Mutating a minibinder against an HDOD domain-containing protein

The target is an HDOD domain-containing protein from a Calditrichota bacterium. Its site is a largely helical surface where exposed phenylalanines lie among charged side chains.

Target sequence: MNERFNEIAAKIDRFPSPNPVELKVIHLCADPQTMVSTLVKTISADQSLTAKILRIANSNYFNYPRVVHSIDSAVVVLGLDLLKDAALSISMHHYYKQFKSLEHFDFQYLWHHSILTALVSRALAEQTDPAQRELYYVAGFLHDIGKWVESVTIPDNYHFLVEKSARERVRLFQNERKFLKFHHGEVGSYLIQKWNLPENLVIMLRYHHDLEAFSGDETQWQQIRLVYLGNLMAHYIQGNLKGLKALQQFDPNLRKYFTYTADELEKTAGHLRKVIQSHQVIFNIHQI

Starting binder, 63 residues: MSEEERKLKKERDKLLKFIGKAERAGDDSATAKEYKKELKKVSRELRKIAEANGEEYEPKKAQ

A model of the two together, with the target as the first chain:
């Protein structure tokens, strides 16, 4: 087994878990069978999480004419999707904040890209795997968590590989494979496996850069494939890739898994931008 | 100094630090070998830049 990975794994084994409420929120968000009442009850039992949700519901973003005093009432103002997404964001932001500030880690970029990929992946799943739509939100949200883990456990190596990848204009996972012999998908999947999250979520993180290495069943392969697309579309929507040719150059494997015309790509991107626009508050939850 | 040369020198210095730590620890891992190979590549690029400027490049050694 890779000695460098075993060293990182030993450090991960000493990480605190999310607190019990945070962990339950993550589990409830990942479970497509979660009832609204269970989520409301879980949030309501934690004074800090409740206060933050109520602050969001009472913010000027929603312009609701009455003061919201309960999570039950907050569901009316926010809707179920935004309540769940906000609870997940608050829980994960609190978890990250327990660690020391990282000098060379772009947390703002991680945070924005994680939310963007979550929204995009869920929107794509509405059309192809709607029963599991919420699983794709959590997968997209967590897909890059391994970058944060590397920044905590091997900060000098992580920073070097990020800078080198930017200079060479290659994606980070390519230099991770070259120099570390593993990538952030493997690192992130190790962390969330310790949280006892569903195995298909662990697999989606592990293989989202390694589709051809996956040898499990077709349903799992399709789940990985959709998160892969969600991540690429998030990069496309962030604005530095102009058109199908640029997207194919960014990830040459796209053609192996998806066939797009330029018009189909722009139609899909247009739909996704509308979804993102209707959920803009989620990107700034930590500021409220 | 050019922006390209500055970035290459920064990479070289980081690689020297990683290699020095690996050598002191007796670390002969695949990662350590890749860093040593990369240092040779970066050193060749820096030599080409120095020669284009009419200068001589002396490689730095890991500590």
């Amino acid at each position: 087994m890779n000695e460098r990975f075993n060293e990182i794994a030993a450090k991960i084994d000493r990480f605190p878990s999310p607190n019990p409420v945070e962990l339950k929120v993550i589990h409830l968000c990942a479970d497509p069978q979660t009832m609204v009442s269970t989520l409301v009850k879980t949030i309501s039992a934690d004074q800090s999480l409740t206060a933050k949700i109520l602050r969001i519901a009472n913010s000027n973003y929603f312009n609701y004419p009455r003061v919201v005093h309960s999570i039950d009432s907050a569901v009316v103002v926010l809707g179920l999707d935004l309540l769940k997404d906000a609870a997940l964001s608050i829980s994960m932001h609190h978890y990250y904040k327990q660690f020391k500030s990282l000098e060379h880690f772009d947390f703002q970029y991680l945070w924005h890209h994680s939310i963007l990929t979550a929204l995009v992946s869920r929107a794509l799943a509405e059309q192809t795997d709607p029963a599991q739509r919420e699983l794709y939100y959590v997968a997209g949200f967590l897909h890059d968590i391994g970058k944060w883990v590397e920044s905590v456990t091997i900060p000098d190596n992580y920073h070097f590989l990020v800078e080198k990848s930017a200079r060479e204009r290659v994606r980070l996972f390519q230099n991770e494979r070259k120099f570390l012999k593993f990538h952030h998908g493997e690192v992130g999947s190790y962390l969330i496996q310790k949280w006892n999250l569903p195995e298909n979520l662990v697999i989606m993180l592990r293989y989202h850069h390694d589709l051809e290495a996956f040898s499990g069943d077709e349903t799992q392969w399709q789940q990985i494939r959709l998160v892969y697309l969600g991540n690429l579309m998030a990069h496309y929507i962030q604005g530095n890739l102009k058109g199908l040719k640029a997207l194919q150059q960014f990830d040459p494997n796209l053609r192996k898994y998806f066939t797009y015309t330029a018009d189909e790509l722009e139609k899909t991107a247009g739909h996704l931008r509308k979804v993102i626009q209707s959920h803009q508050v989620i990107f700034n939850i930590h500021q409220i | 100094m050019s922006e390209e040369e500055r970035k290459l020198k920064k990479e070289r210095d980081k690689l020297l630090k990683f290699i020095g730590k690996a050598e002191r620890a007796g670390d002969d891992s695949a990662t350590a070998k890749e860093y040593k190979k990369e240092l040779k590549k970066v050193s060749r690029e820096l030599r080409k830049i120095a020669e284009a400027n009419g200068e001589e490049y002396e490689p730095k050694k890991a500590q």

The binder's first helix lies against target F160, and its second meets target F179. All structures and outcomes here are computed predictions, untested by experiment. Each step mutates the best design so far and is compared with it.

The first step is E34G/E38L, in the second helix, and it appears highly unfavorable to predicted binding. Both glutamates rested against target F179, with E34 forming a salt bridge to target K181 and E38 to target K164 and K178. Neither replacement is charged, and glycine also tends to loosen a helix. The variant has no reliable placement on the target, so the explanation is inferred from the old contacts.

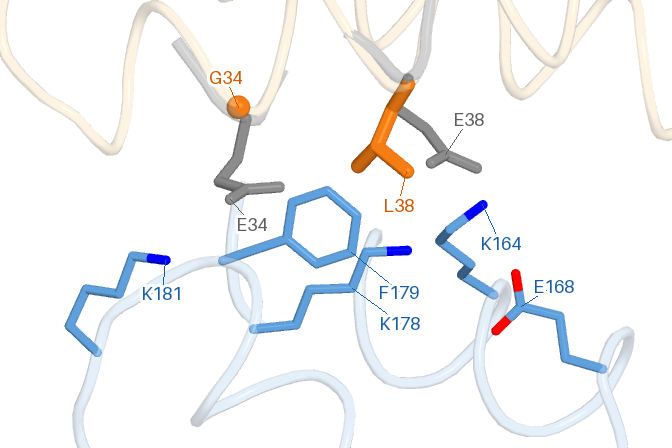
E34G/E38L near target K164, K178, F179 and K181, with old side chains gray, new ones orange and target residues blue. Throughout, dashed lines are the polar contacts of just the one model drawn; the discussion ignores those that don't recur across predictions.

Carrying E11Q/Y35N/E45D, the binder is predicted to interact much more weakly. Binder E11 paired with target K164 and R167, while Y35 hydrogen-bonded to target N157 and touched both phenylalanines. Losing that charge and that ring probably matters more than shortening E45, which only grazed target R167.

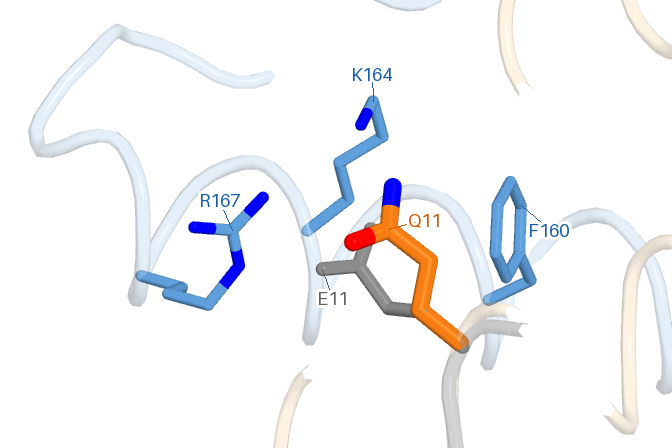
E11Q beside target F160, K164 and R167.

What L8V/F18Y does is reduce predicted binding. Binder L8 hardly reached target R167, but F18 sat against target D156, N157 and F160. The added hydroxyl may fit poorly there, or valine may weaken the helix. With no dependable pose, the cause stays open.

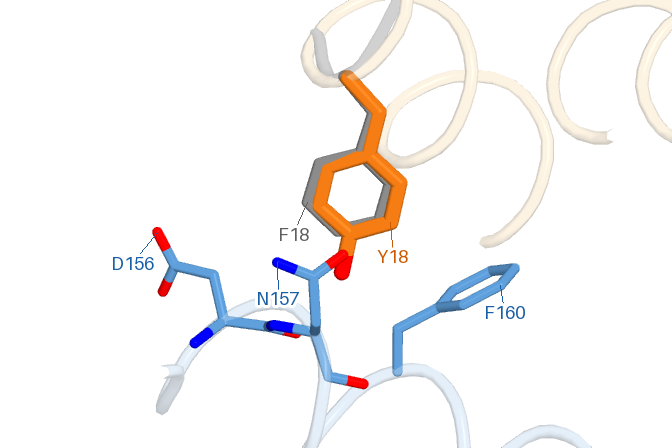
F18Y beside target D156, N157 and F160.

With E34Q/Y35D in place, the modelled binder falls far short of the best design so far. Glutamine cannot keep the salt bridge to target K181, and aspartate puts a short, charged group where a ring lay against target F160 and F179. Either could be costly.

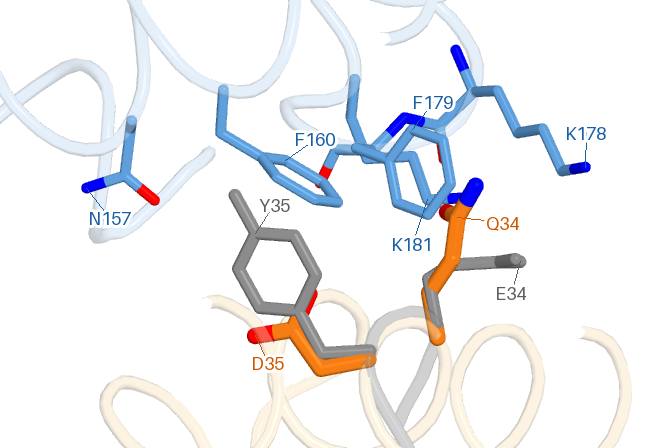
E34Q/Y35D near target N157, F160, F179 and K181.

L15W/Y35F/E38G seems very unfavorable to binding in the prediction. Tryptophan may crowd target F160, which binder L15 touched. Phenylalanine keeps the ring at position 35 but lacks the hydroxyl for bonding to target N157, and glycine gives up the salt bridges of E38.

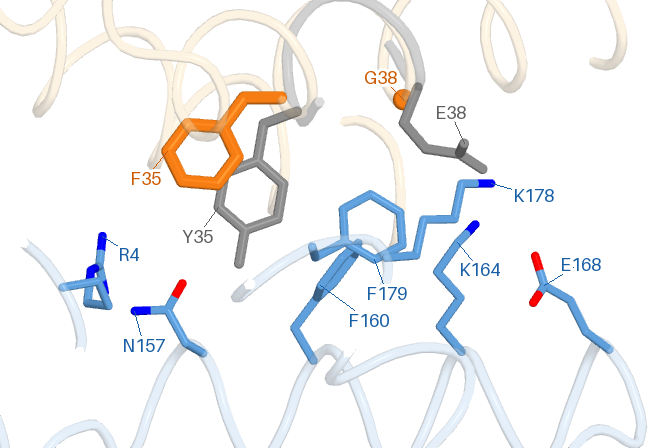
Y35F/E38G near target N157, F160, K164, K178 and F179.

The F18S/K41Q variant forms a much weaker computed interaction. Glutamine removes a positive charge close to target K178, which in principle should help. Any such relief is probably outweighed by serine's inability to cover target F160 as binder F18 did.

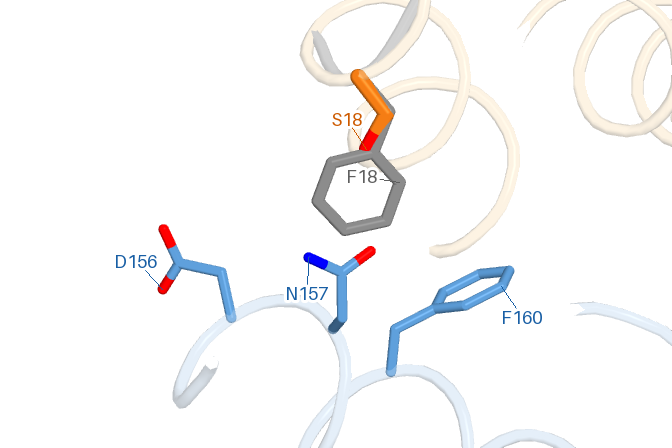
F18S beside target D156, N157 and F160.

E11Q/F18E sharply lowers predicted binding. It removes the charge facing target K164 and R167 and replaces a ring with an acid near target D156. Repulsion and lost nonpolar contact are both plausible causes.

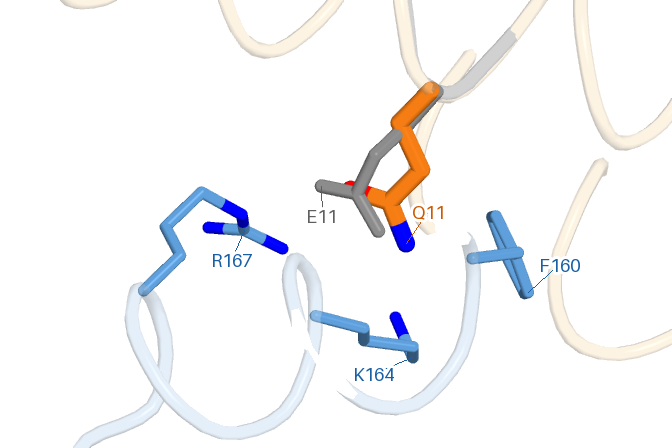
E11Q near target F160, K164 and R167.

With F18N/E34Y, the binder is expected to do far worse. Asparagine offers target F160 little nonpolar surface. Tyrosine could in principle lie against target F179, but it cannot replace the salt bridge to target K181.

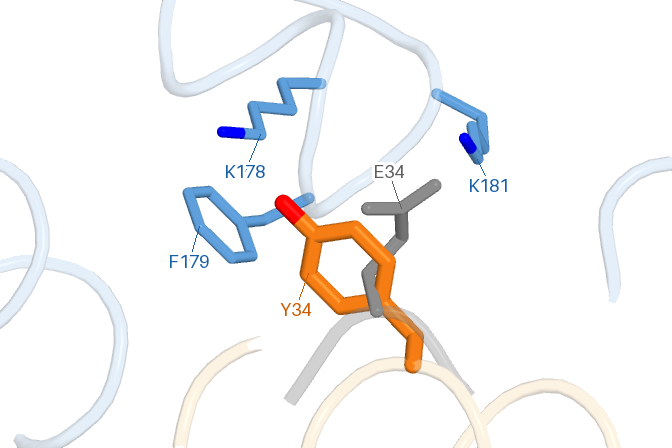
E34Y beside target K178, F179 and K181.

K7E/E11F/L15V, all in the first helix, is predicted to be strongly unfavorable. An acid at position 7 might suit the neighboring target R167, but phenylalanine at 11 erases the existing salt bridges to target K164 and R167. Valine also has less reach toward target F160 than leucine.

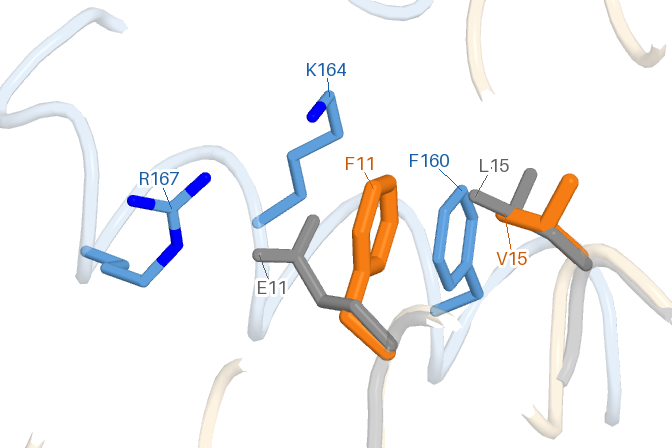
E11F/L15V near target F160, K164 and R167.

Carrying T31L/E45T, the binder roughly matches the best design so far in predicted binding. Binder T31 hydrogen-bonded to the backbone of target F179, whereas leucine nestles against target N157, F160, L161 and F179. T45 makes no lasting contact. The pose shifts: binder K21 gains a salt bridge to target D156, but K10 loses its bridge to target E163, and E11 approaches that same acid. Gains and losses seem to cancel, and neither mutation is kept.

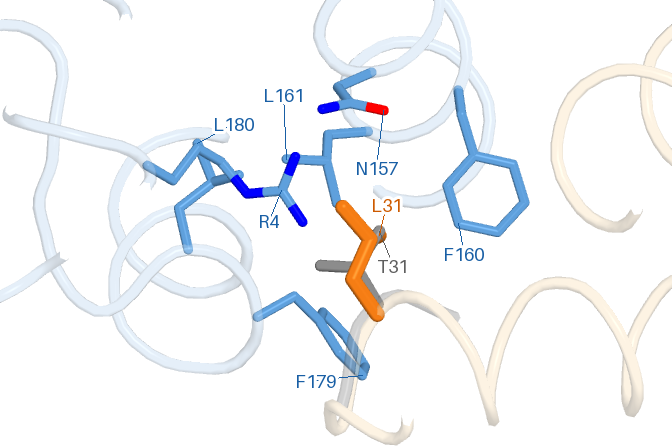
T31L among target N157, F160, L161 and F179.

What E4D/K14Y does is greatly boost predicted binding. Binder position 4 has no stable target contact with either acid. At 14, lysine touched only target F160, while tyrosine lies against target D156, H159 and F160. Binder E34 also gains contact with target K178. The broad ring is the likely source of the gain, though it is not tested alone. This becomes the best design so far, and both mutations carry forward.

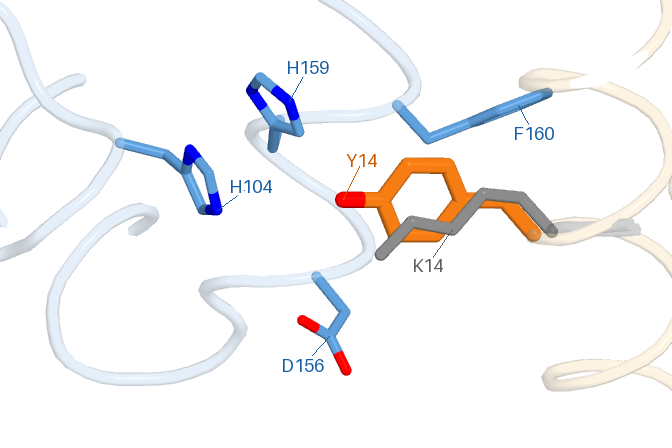
K14Y beside target D156, H159 and F160.

With K7R/E11K/E34N added, the modelled binder performs far worse than the Y14 design. Lysine at 11 reverses the charge facing target K164 and R167, with the new arginine also near R167. Asparagine at 34 drops the salt bridge to target K181. The binder probably becomes too positive for this basic patch.

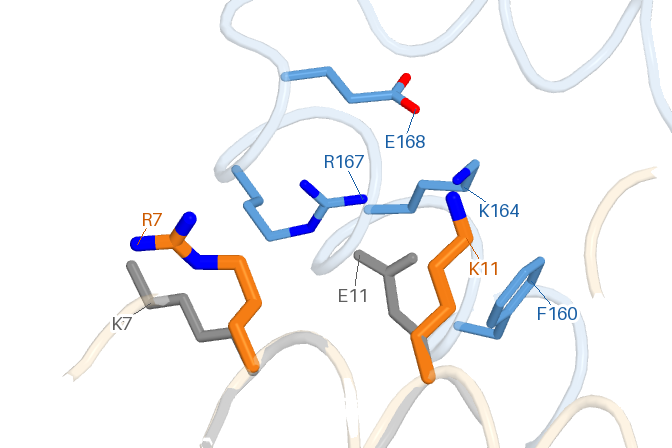
K7R/E11K near target F160, K164 and R167.

It seems that K7A/L15F is very unfavorable to predicted binding. Alanine gives up the side chain that leaned on target R167, and phenylalanine puts a rigid ring where leucine met target F160. Since variants with tryptophan or valine at 15 also lose ground, this spot may need leucine's particular shape.

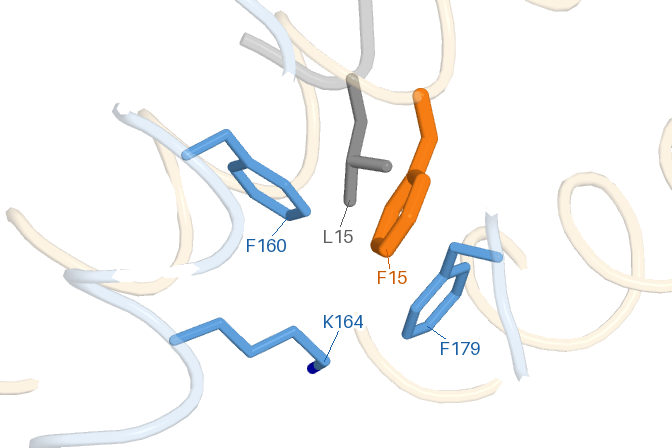
L15F near target F160, K164 and F179.

Carrying D4E/T31S/S43T, the binder forms a stronger predicted interaction. Binder positions 4 and 43 make no persistent target contact before or after. Serine at 31 keeps the hydrogen bond to the backbone of target F179 but no longer presses against that residue, and binder K21 gains a salt bridge to target E7. The smaller side chain may let the binder settle differently, though the contacts do not single out a cause. All three mutations are kept, returning position 4 to its original glutamate.

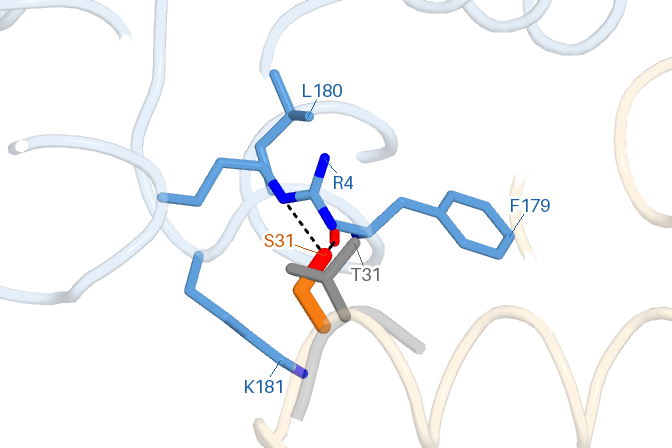
T31S near target F179, L180 and K181.

L15F/F18Y/D27F greatly reduces computed binding. The first two mutations enlarge side chains that already touch target F160, so crowding is plausible. The third puts a nonpolar ring in a binder loop that only brushed target R4.

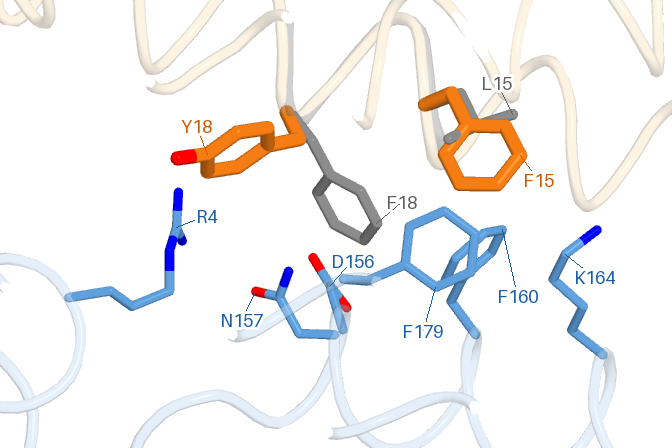
L15F/F18Y near target D156, N157 and F160.

With D27I/E34Q in place, the binder is predicted to fall well behind the best design so far. Binder E34 lay against target K178 and F179 and paired with target K181. Glutamine keeps its size without its charge, which may explain the drop, although isoleucine could also disturb the loop.

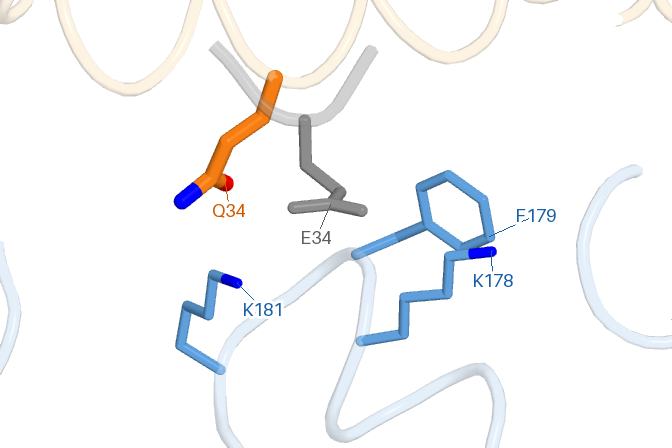
E34Q beside target K178, F179 and K181.

The best design overall differs from the start by K14Y/T31S/S43T. It has a confidently modelled interface and is predicted to bind far better than the starting binder.

Final binder: MSEEERKLKKERDYLLKFIGKAERAGDDSASAKEYKKELKKVTRELRKIAEANGEEYEPKKAQ

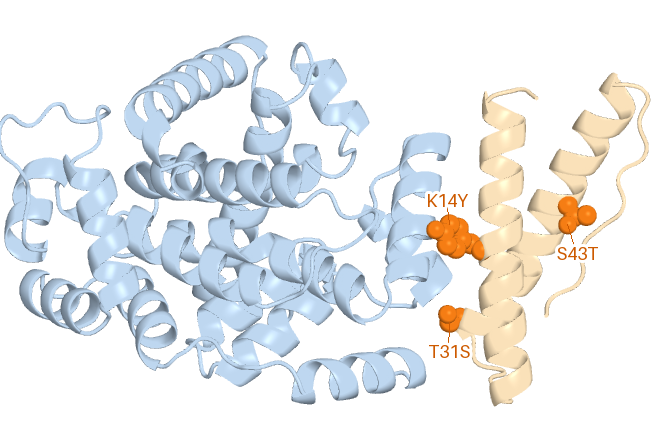
The final complex, with the target pale blue, the binder pale orange and side chains that differ from the start as orange spheres.

The predictions favor a binder that surrounds target F160 with rings and nonpolar side chains: tyrosine at 14, leucine at 15, phenylalanine at 18 and tyrosine at 35, which also touches target F179 and hydrogen-bonds to target N157. At binder position 31 they favor a small hydroxyl-bearing residue that can bond to the backbone of target F179.

Around this core, they favor complementary charges. Binder glutamates at 11, 34 and 38 meet target K164, R167, K178 and K181, while binder lysines at 10, 17 and 21 meet target E163, D156 and E7, respectively. The changes to avoid appear to be neutralizing or reversing those glutamates, resizing L15, and replacing F18 or Y35, even with a similar ring. Because every step combines mutations, these preferences are inferred from patterns across variants.